# Shaping a minibinder against ribosomal protein uL22

The starting design was an 86-residue helical minibinder with no settled position on its target, the large ribosomal subunit protein uL22 of Fusobacterium nucleatum subsp. nucleatum. All structures and effects described here came from computation, and none from experiment.

Target sequence: MEAKAITRFVRLSPRKARLVADLVRGKSALEALDILEFTNKKAARVIKKTLSSAIANATNNFKMDEDKLVVSTIMVNQGPVLKRVMPRAMGRADIIRKPTAHITVAVSDEQ

Starting design: MKEFLRLLNQLEEELKTKPLTVEEIRQIVRLVMARARALEPTGIFDEDVLDIMEDLLEEAERETNLERIRFFARVFVEHAKNRASQ

Predicted complex (target, then binder):
Amino acid sequence: MEAKAITRFVRLSPRKARLVADLVRGKSALEALDILEFTNKKAARVIKKTLSSAIANATNNFKMDEDKLVVSTIMVNQGPVLKRVMPRAMGRADIIRKPTAHITVAVSDEQ
Amino acid sequence: MKEFLRLLNQLEEELKTKPLTVEEIRQIVRLVMARARALEPTGIFDEDVLDIMEDLLEEAERETNLERIRFFARVFVEHAKNRASQ
């Protein structure tokens, strides 16, 4: 049995978010929360929030035991790249690219 | 890279099985960090990967509880191993 949560349109580089996701893939849910707590990156805070939501879904909706949950799936998908035209002095314009990501975390009972 | 993987496998096993002191575990983390920094030119341990490893190293330097530092060191060594096997 699997419970999941998704955080969409996060202003994060998918590559950098995947590096943090790799730290916790396959860990127990409680160990994963601990790892994310001491990883001082924005991606870790977002992944921790998404994991907490997946845990809450598991315990509240499926009555799973929090102590038995593992991070069975963690995916970071490419979101839209936001592009802005920024006017600059002397008639110049820049294009600013702002990458986004969609983060999916699923937890499951030990099998 | 084969030598580093061999070292990482050995250290991972030691972290699981040996009765290590807090300071011995810190030395393991420092050794792995030093080797990873030396491999930056390969591109496998690039600036972003090393930055995450530095965060974990700083936590190892602050942590004084044996079971917590052992857990953290296992995460650290596992992360290095996963990168080195790419």

Each mutant was built on the working design, meaning the best so far, and compared with it. Residues belong to the binder unless marked as the target's.

## Helix 3 and the target surface

The first change was I52V, in helix 3, where the isoleucine had no contacts that could be assigned. It was predicted to diminish binding. The binder still lacked a reliable placement, so the structure could not explain why the shorter side chain fared worse.

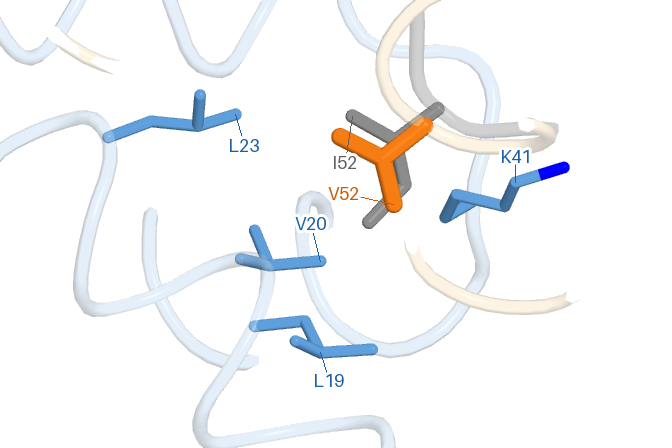
I52V is shown near target L19, V20, L23 and K41, with the old side chain gray, the new one orange and target residues blue. Dashes in these pictures mark polar contacts in a single prediction; a bond that most other predictions lack is treated as absent in the text.

E59Q removed a negative charge farther along helix 3, again at a residue without defined partners. The mutant came out ahead in the prediction and became the working design. The binder now had a definite position, with Q59 against target F38. A neutral amide probably suited that aromatic surface better than a carboxylate, which is costly to shield from water.

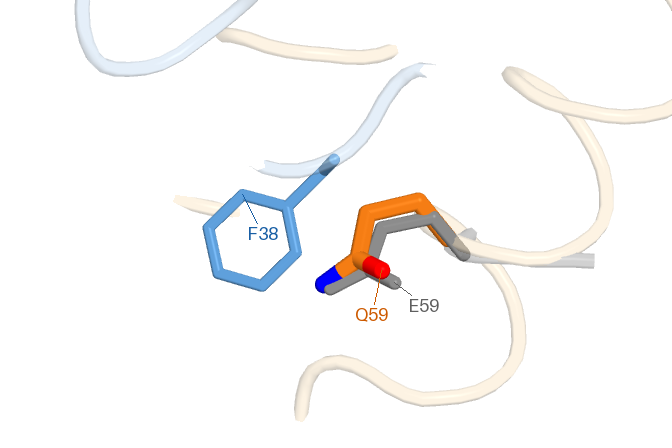
E59Q is shown beside target F38.

## Helix 4 and its neighbors

R68W replaced a helix 4 arginine that formed a salt bridge with target D34. The change was predicted to be damaging and was dropped. The binder lost its defined placement, perhaps because a bulky, rigid ring fitted poorly where a flexible, charged chain had been.

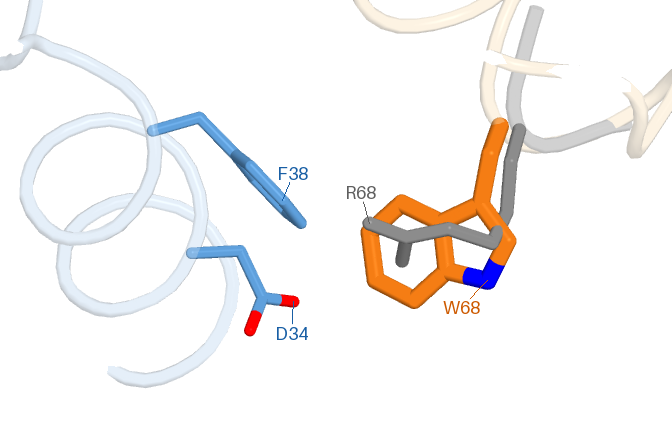
R68W appears with target D34 and F38.

The next mutant combined Q10E, R35Q and H79W. Q10 and R35, in helices 1 and 2, made no consistent contact, while H79 in helix 4 rested on target L23. The combination was predicted to boost binding and was kept. W79 spread across target L19, D22 and L23 and hydrogen-bonded to the target L19 backbone, while F72 gained contact with target D34. The larger ring was the likeliest contributor, though it was not tested alone.

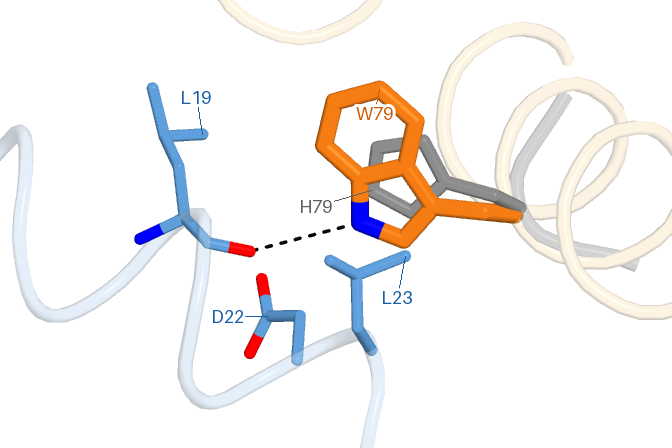
H79W is shown with target L19, D22 and L23.

L56Q and W79H changed a helix 3 leucine lying on target F38 and that same tryptophan. The pair came out behind in the prediction. Q56 only grazed target L23, and H79 retained target L23 but lost the backbone hydrogen bond and wider packing. The smaller ring may have been the main cost.

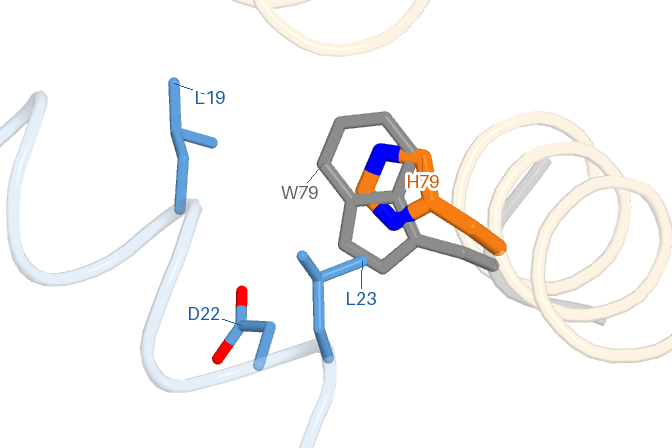
W79H appears beside target L19, D22 and L23.

V22A, I52L, Q59E and W79H came together. V22 in helix 2 had no regular partner, I52 touched target L19, Q59 met target F38, and W79 covered its patch around target L23. This mutant was predicted to diminish binding. L52 reached target L19, L23 and K41, but E59 merely brushed target F38 and N40, and H79 again lacked the hydrogen bond. The two reversions plausibly outweighed any added packing.

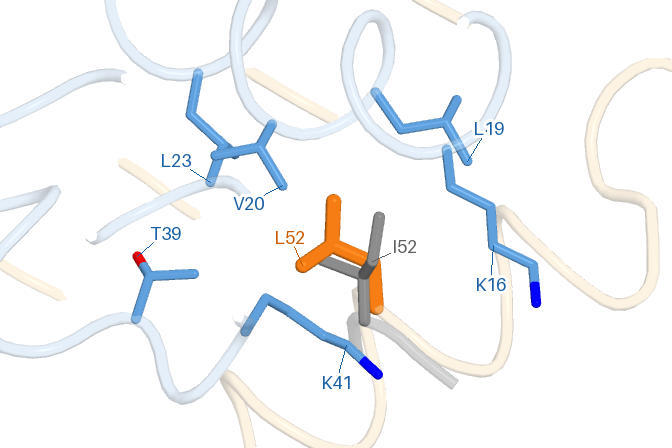
I52L is shown among target residues including L19, L23 and K41.

Q27E altered a helix 2 residue outside the interface, and R83I replaced a helix 4 arginine close to target R15. Together they were predicted to be advantageous, and both entered the working design. Neither new residue held a lasting contact, so the likely benefit was relief of repulsion between positive charges.

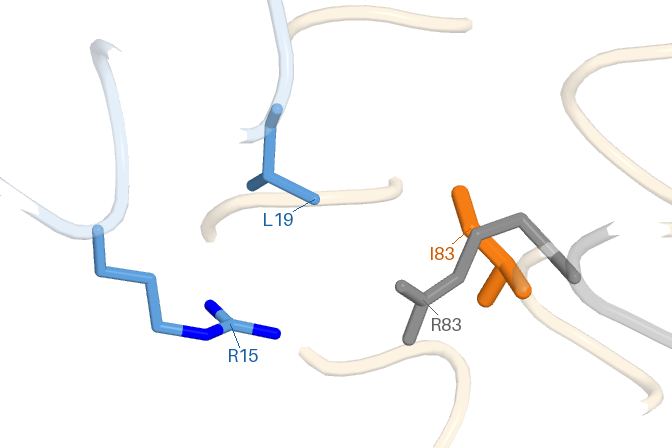
R83I is shown near target R15 and L19.

## The face shared by helices 3 and 4

L56Q was then tried alone, replacing the leucine on target F38. It was predicted to be tolerated, with no real gain, and was not kept. Q56 stayed on target F38 and hydrogen-bonded to target T39, but the salt bridges from D55 to target K41 and R68 to target D34 disappeared. Gains and losses may have canceled, which also pointed to W79H as the liability in their earlier pairing.

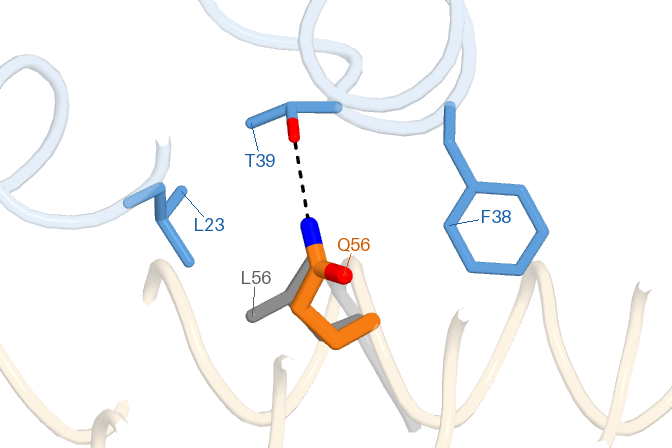
L56Q appears with target L23, F38 and T39.

D48Q and Q59P both fell in helix 3. D48 had formed a salt bridge with target R15 and touched target K16, while Q59 lay on target F38. The pair was predicted to be damaging. Q48 managed only a hydrogen bond to target R15, and P59 still met target F38. Either the lost charge pairing or proline's tendency to disrupt helices could have been responsible.

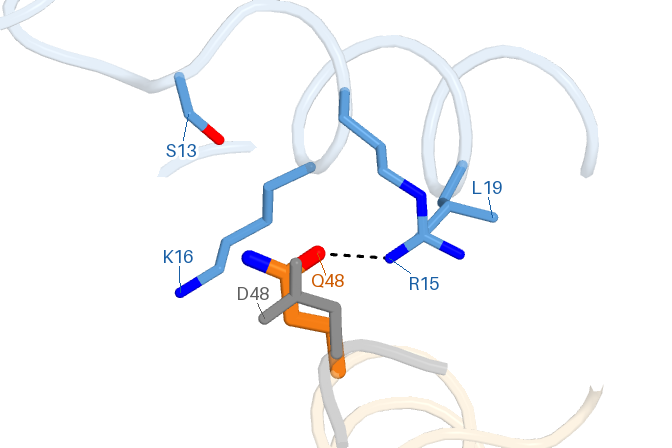
D48Q is shown with target S13, R15, K16 and L19.

Q59Y and V75W enlarged residues resting on target F38 and I35, respectively. The mutant came out slightly behind in the prediction. Y59 kept its partner, while W75 in helix 4 reached target L23, K27, I35 and F38 and hydrogen-bonded to the target L23 backbone. However, D48, V49 and R68 lost contacts, suggesting that the added bulk shifted the rest of the interface.

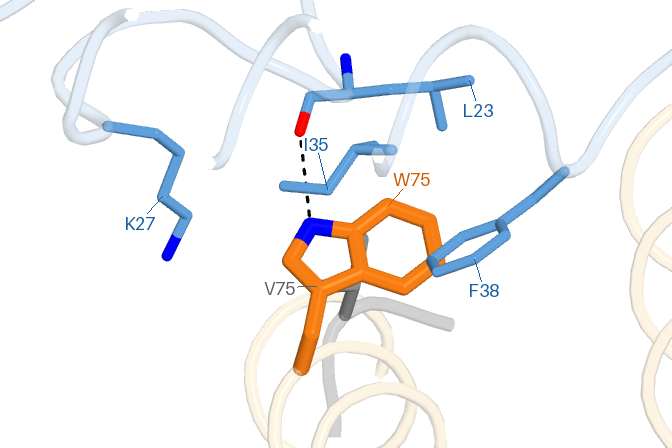
V75W is shown among target L23, K27, I35 and F38.

L56Q returned alongside F72Q. Both old residues touched target F38, and F72 in helix 4 also met target D34. Predicted binding was essentially unchanged, so the working design stood. Q72 retained target F38, Q56 hydrogen-bonded to target T39, and D55 to the target N40 backbone. These polar contacts may have offset the lost packing.

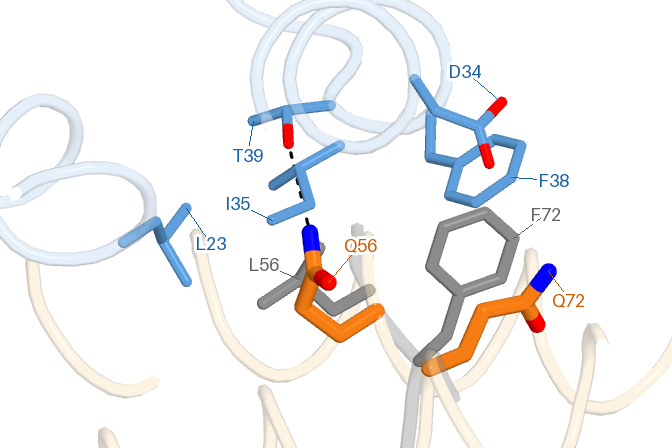
L56Q and F72Q appear with target residues including D34, F38 and T39.

I52M, Q59M and F72I changed the residues facing target L19, target F38, and target D34 and F38, respectively. They were predicted to diminish binding. M52 moved onto target V20, L23, T39 and K41, and M59 kept its partner, but I72 fell out of contact. L56 also left target F38 and V75 left target I35, so the hydrophobic center probably fitted less well.

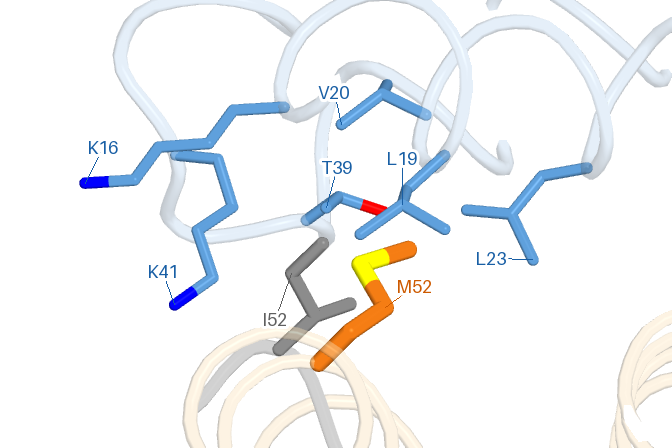
I52M is shown with target residues including L19, V20, L23 and K41.

## Around target L19 and the charged rim

V49M and W79Y altered two residues touching target L19, with W79 also covering target D22 and L23. The pair was predicted to be tolerated but was not carried forward. M49 stayed on target L19, while Y79 kept target L23 and the backbone hydrogen bond. Tyrosine apparently could do much of tryptophan's job, as another large aromatic with a hydrogen-bond donor.

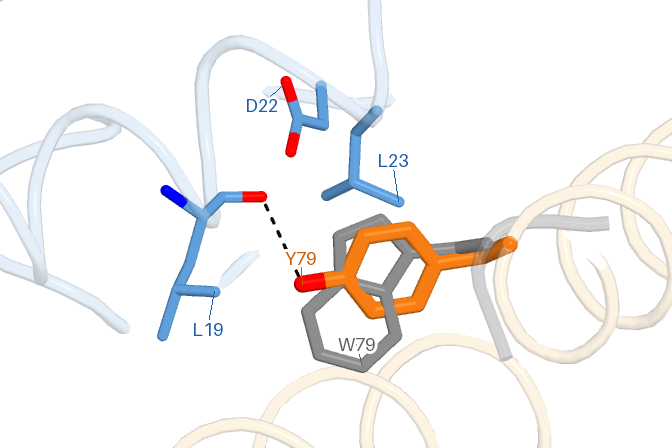
W79Y appears beside target L19, D22 and L23.

Q35R and W79H restored two starting residues, replacing a glutamine without target partners and the tryptophan on target L19, D22 and L23. The mutant came out behind in the prediction. R35 stayed out of contact and H79 touched only target L23. As in the other histidine reversions, the ring seemed too small to span the patch and reach the backbone.

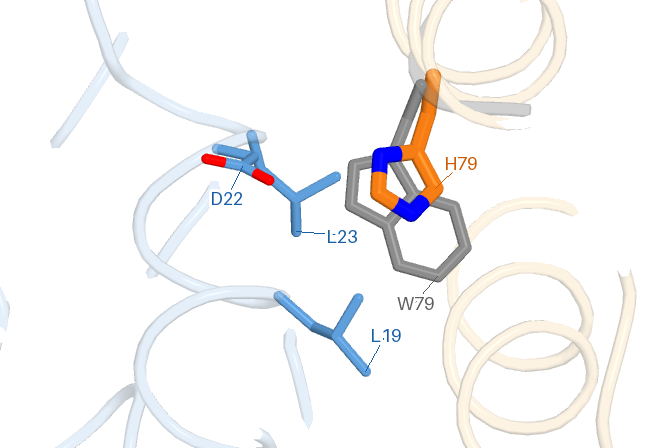
W79H is shown against target L19, D22 and L23.

D46W, D48E, D51W and F72I were made together. D46, in a loop, and D48 had formed salt bridges with target R15, D51 in helix 3 had paired with target K41, and F72 had touched target D34 and F38. The set was predicted to be severely damaging. No reliable placement remained. Swapping acids for bulky rings beside positive target residues was a plausible cause, although no single change could be blamed.

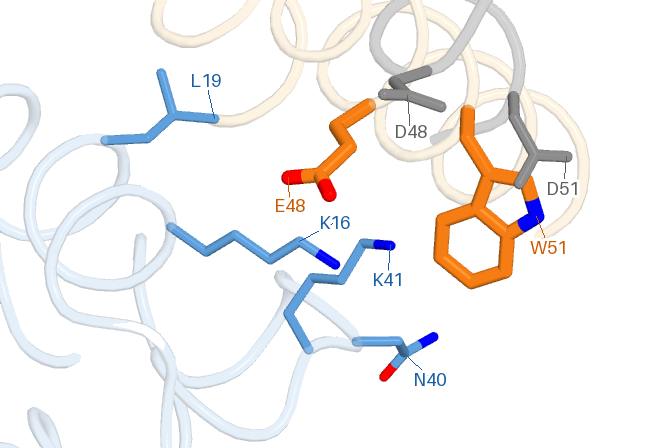
D48E and D51W are shown near target K16, L19, N40 and K41, with the old binder overlaid on the new pose.

## Target F38 and the adjoining loop

L56Y, F71K and F72I replaced the leucine on target F38, a helix 4 phenylalanine on target E31 and I35, and its neighbor on target D34 and F38. The mutant came out about level in the prediction and was set aside. Y56 lay against target L23, F38 and T39, hydrogen-bonding to the last, K71 formed a salt bridge with target D34, and I72 kept target F38. The new contacts may have compensated for removing the phenylalanines.

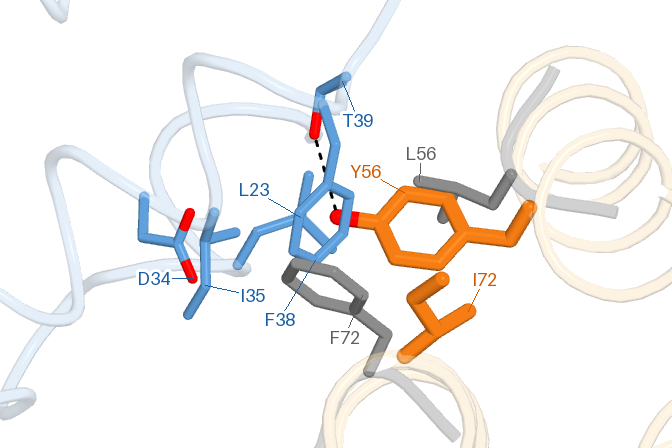
L56Y and F72I appear with target L23, D34, I35, F38 and T39.

M33K, L39Y, D55S and L56Q came next. M33 and L39 sat in helix 2 without stable target contacts, D55 in helix 3 formed a salt bridge with target K41, and L56 touched target F38. The combination was predicted to boost binding and became the working design. S55 hydrogen-bonded to the target N40 backbone while touching target K41, Q56 hydrogen-bonded to target T39, and F72 gained target I35. Since L56Q alone had been neutral, serine may have helped the pair fit the loop. K33 and Y39 remained outside the interface, but indirect effects could not be excluded.

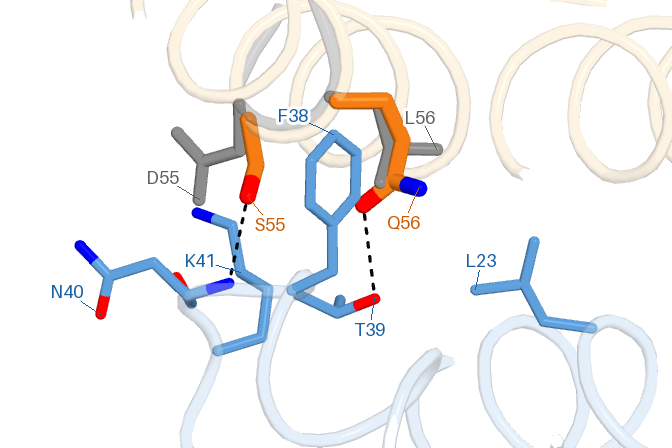
D55S and L56Q are shown with target L23, F38, T39, N40 and K41.

S55Y and Q56Y replaced the residues hydrogen-bonded to target N40 and T39. This pair was predicted to be damaging. Y55 leaned on target K41 and Y56 on target F38, but neither kept its hydrogen bond. Tyrosine at 56 had been tolerated in another combination, so the trouble may have been bulk at 55 or two large rings side by side.

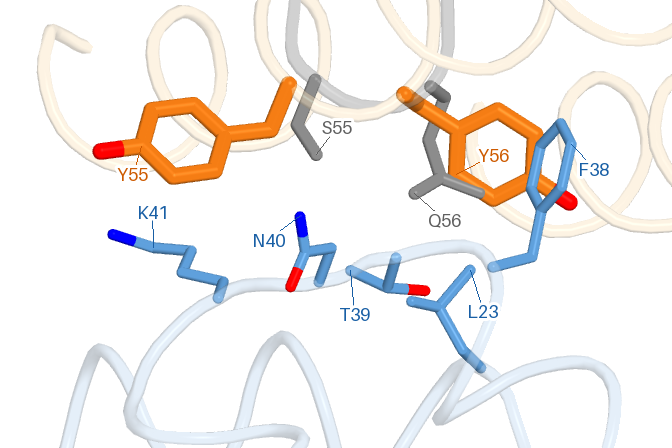
S55Y and Q56Y appear beside target L23, F38, T39, N40 and K41.

F72V shortened the residue spanning target D34, I35 and F38. It came out far behind in the prediction. V72 reached only target F38, and F71 shifted from target E31 toward target D34 and F38. Valine probably left this surface underfilled. Glutamine and isoleucine had been tolerated here in some combinations, perhaps because they are longer and came with compensating changes.

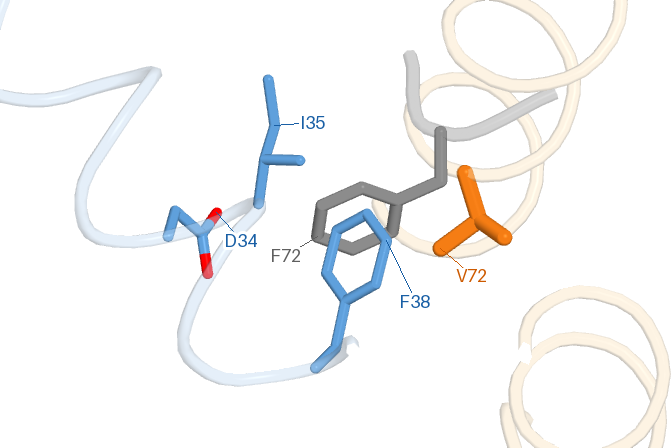
F72V is shown with target D34, I35 and F38.

## The whole interface

The best design carried Q10E, Q27E, M33K, R35Q, L39Y, D55S, L56Q, E59Q, H79W and R83I. It came out far ahead of the start in the prediction, with a confidently modeled interface along helices 3 and 4.

Final design: MKEFLRLLNELEEELKTKPLTVEEIREIVRLVKAQARAYEPTGIFDEDVLDIMESQLEQAERETNLERIRFFARVFVEWAKNIASQ

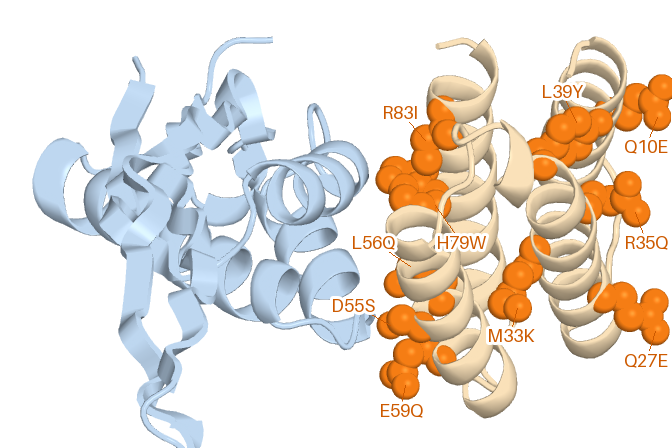
The final complex is shown with the target pale blue, the binder pale orange and side chains that differ from the start as orange spheres.

For this target, the predictions favored a hydrophobic center: V49 and I52 on target L19, F71 and V75 on target I35, and F72 across target D34, I35 and F38. Position 79 did best with a large aromatic able to hydrogen-bond to the target L19 backbone, either tryptophan or, in one combination, tyrosine. Near the target loop, the preferred set was neutral and polar, with S55 at target N40, Q56 at target T39 and Q59 on target F38.

Complementary charges ringed that center: D46 and D48 with target R15, D51 with target K41, E78 with target K27, and R68 with target D34. Single changes argued against valine at 52 or 72, glutamate at 59 and tryptophan at 68. Less directly, the predictions for combined changes disfavored histidine at 79, proline in helix 3, paired tyrosines at 55 and 56, loss of the acids at 46, 48 and 51, and a positive charge facing target R15.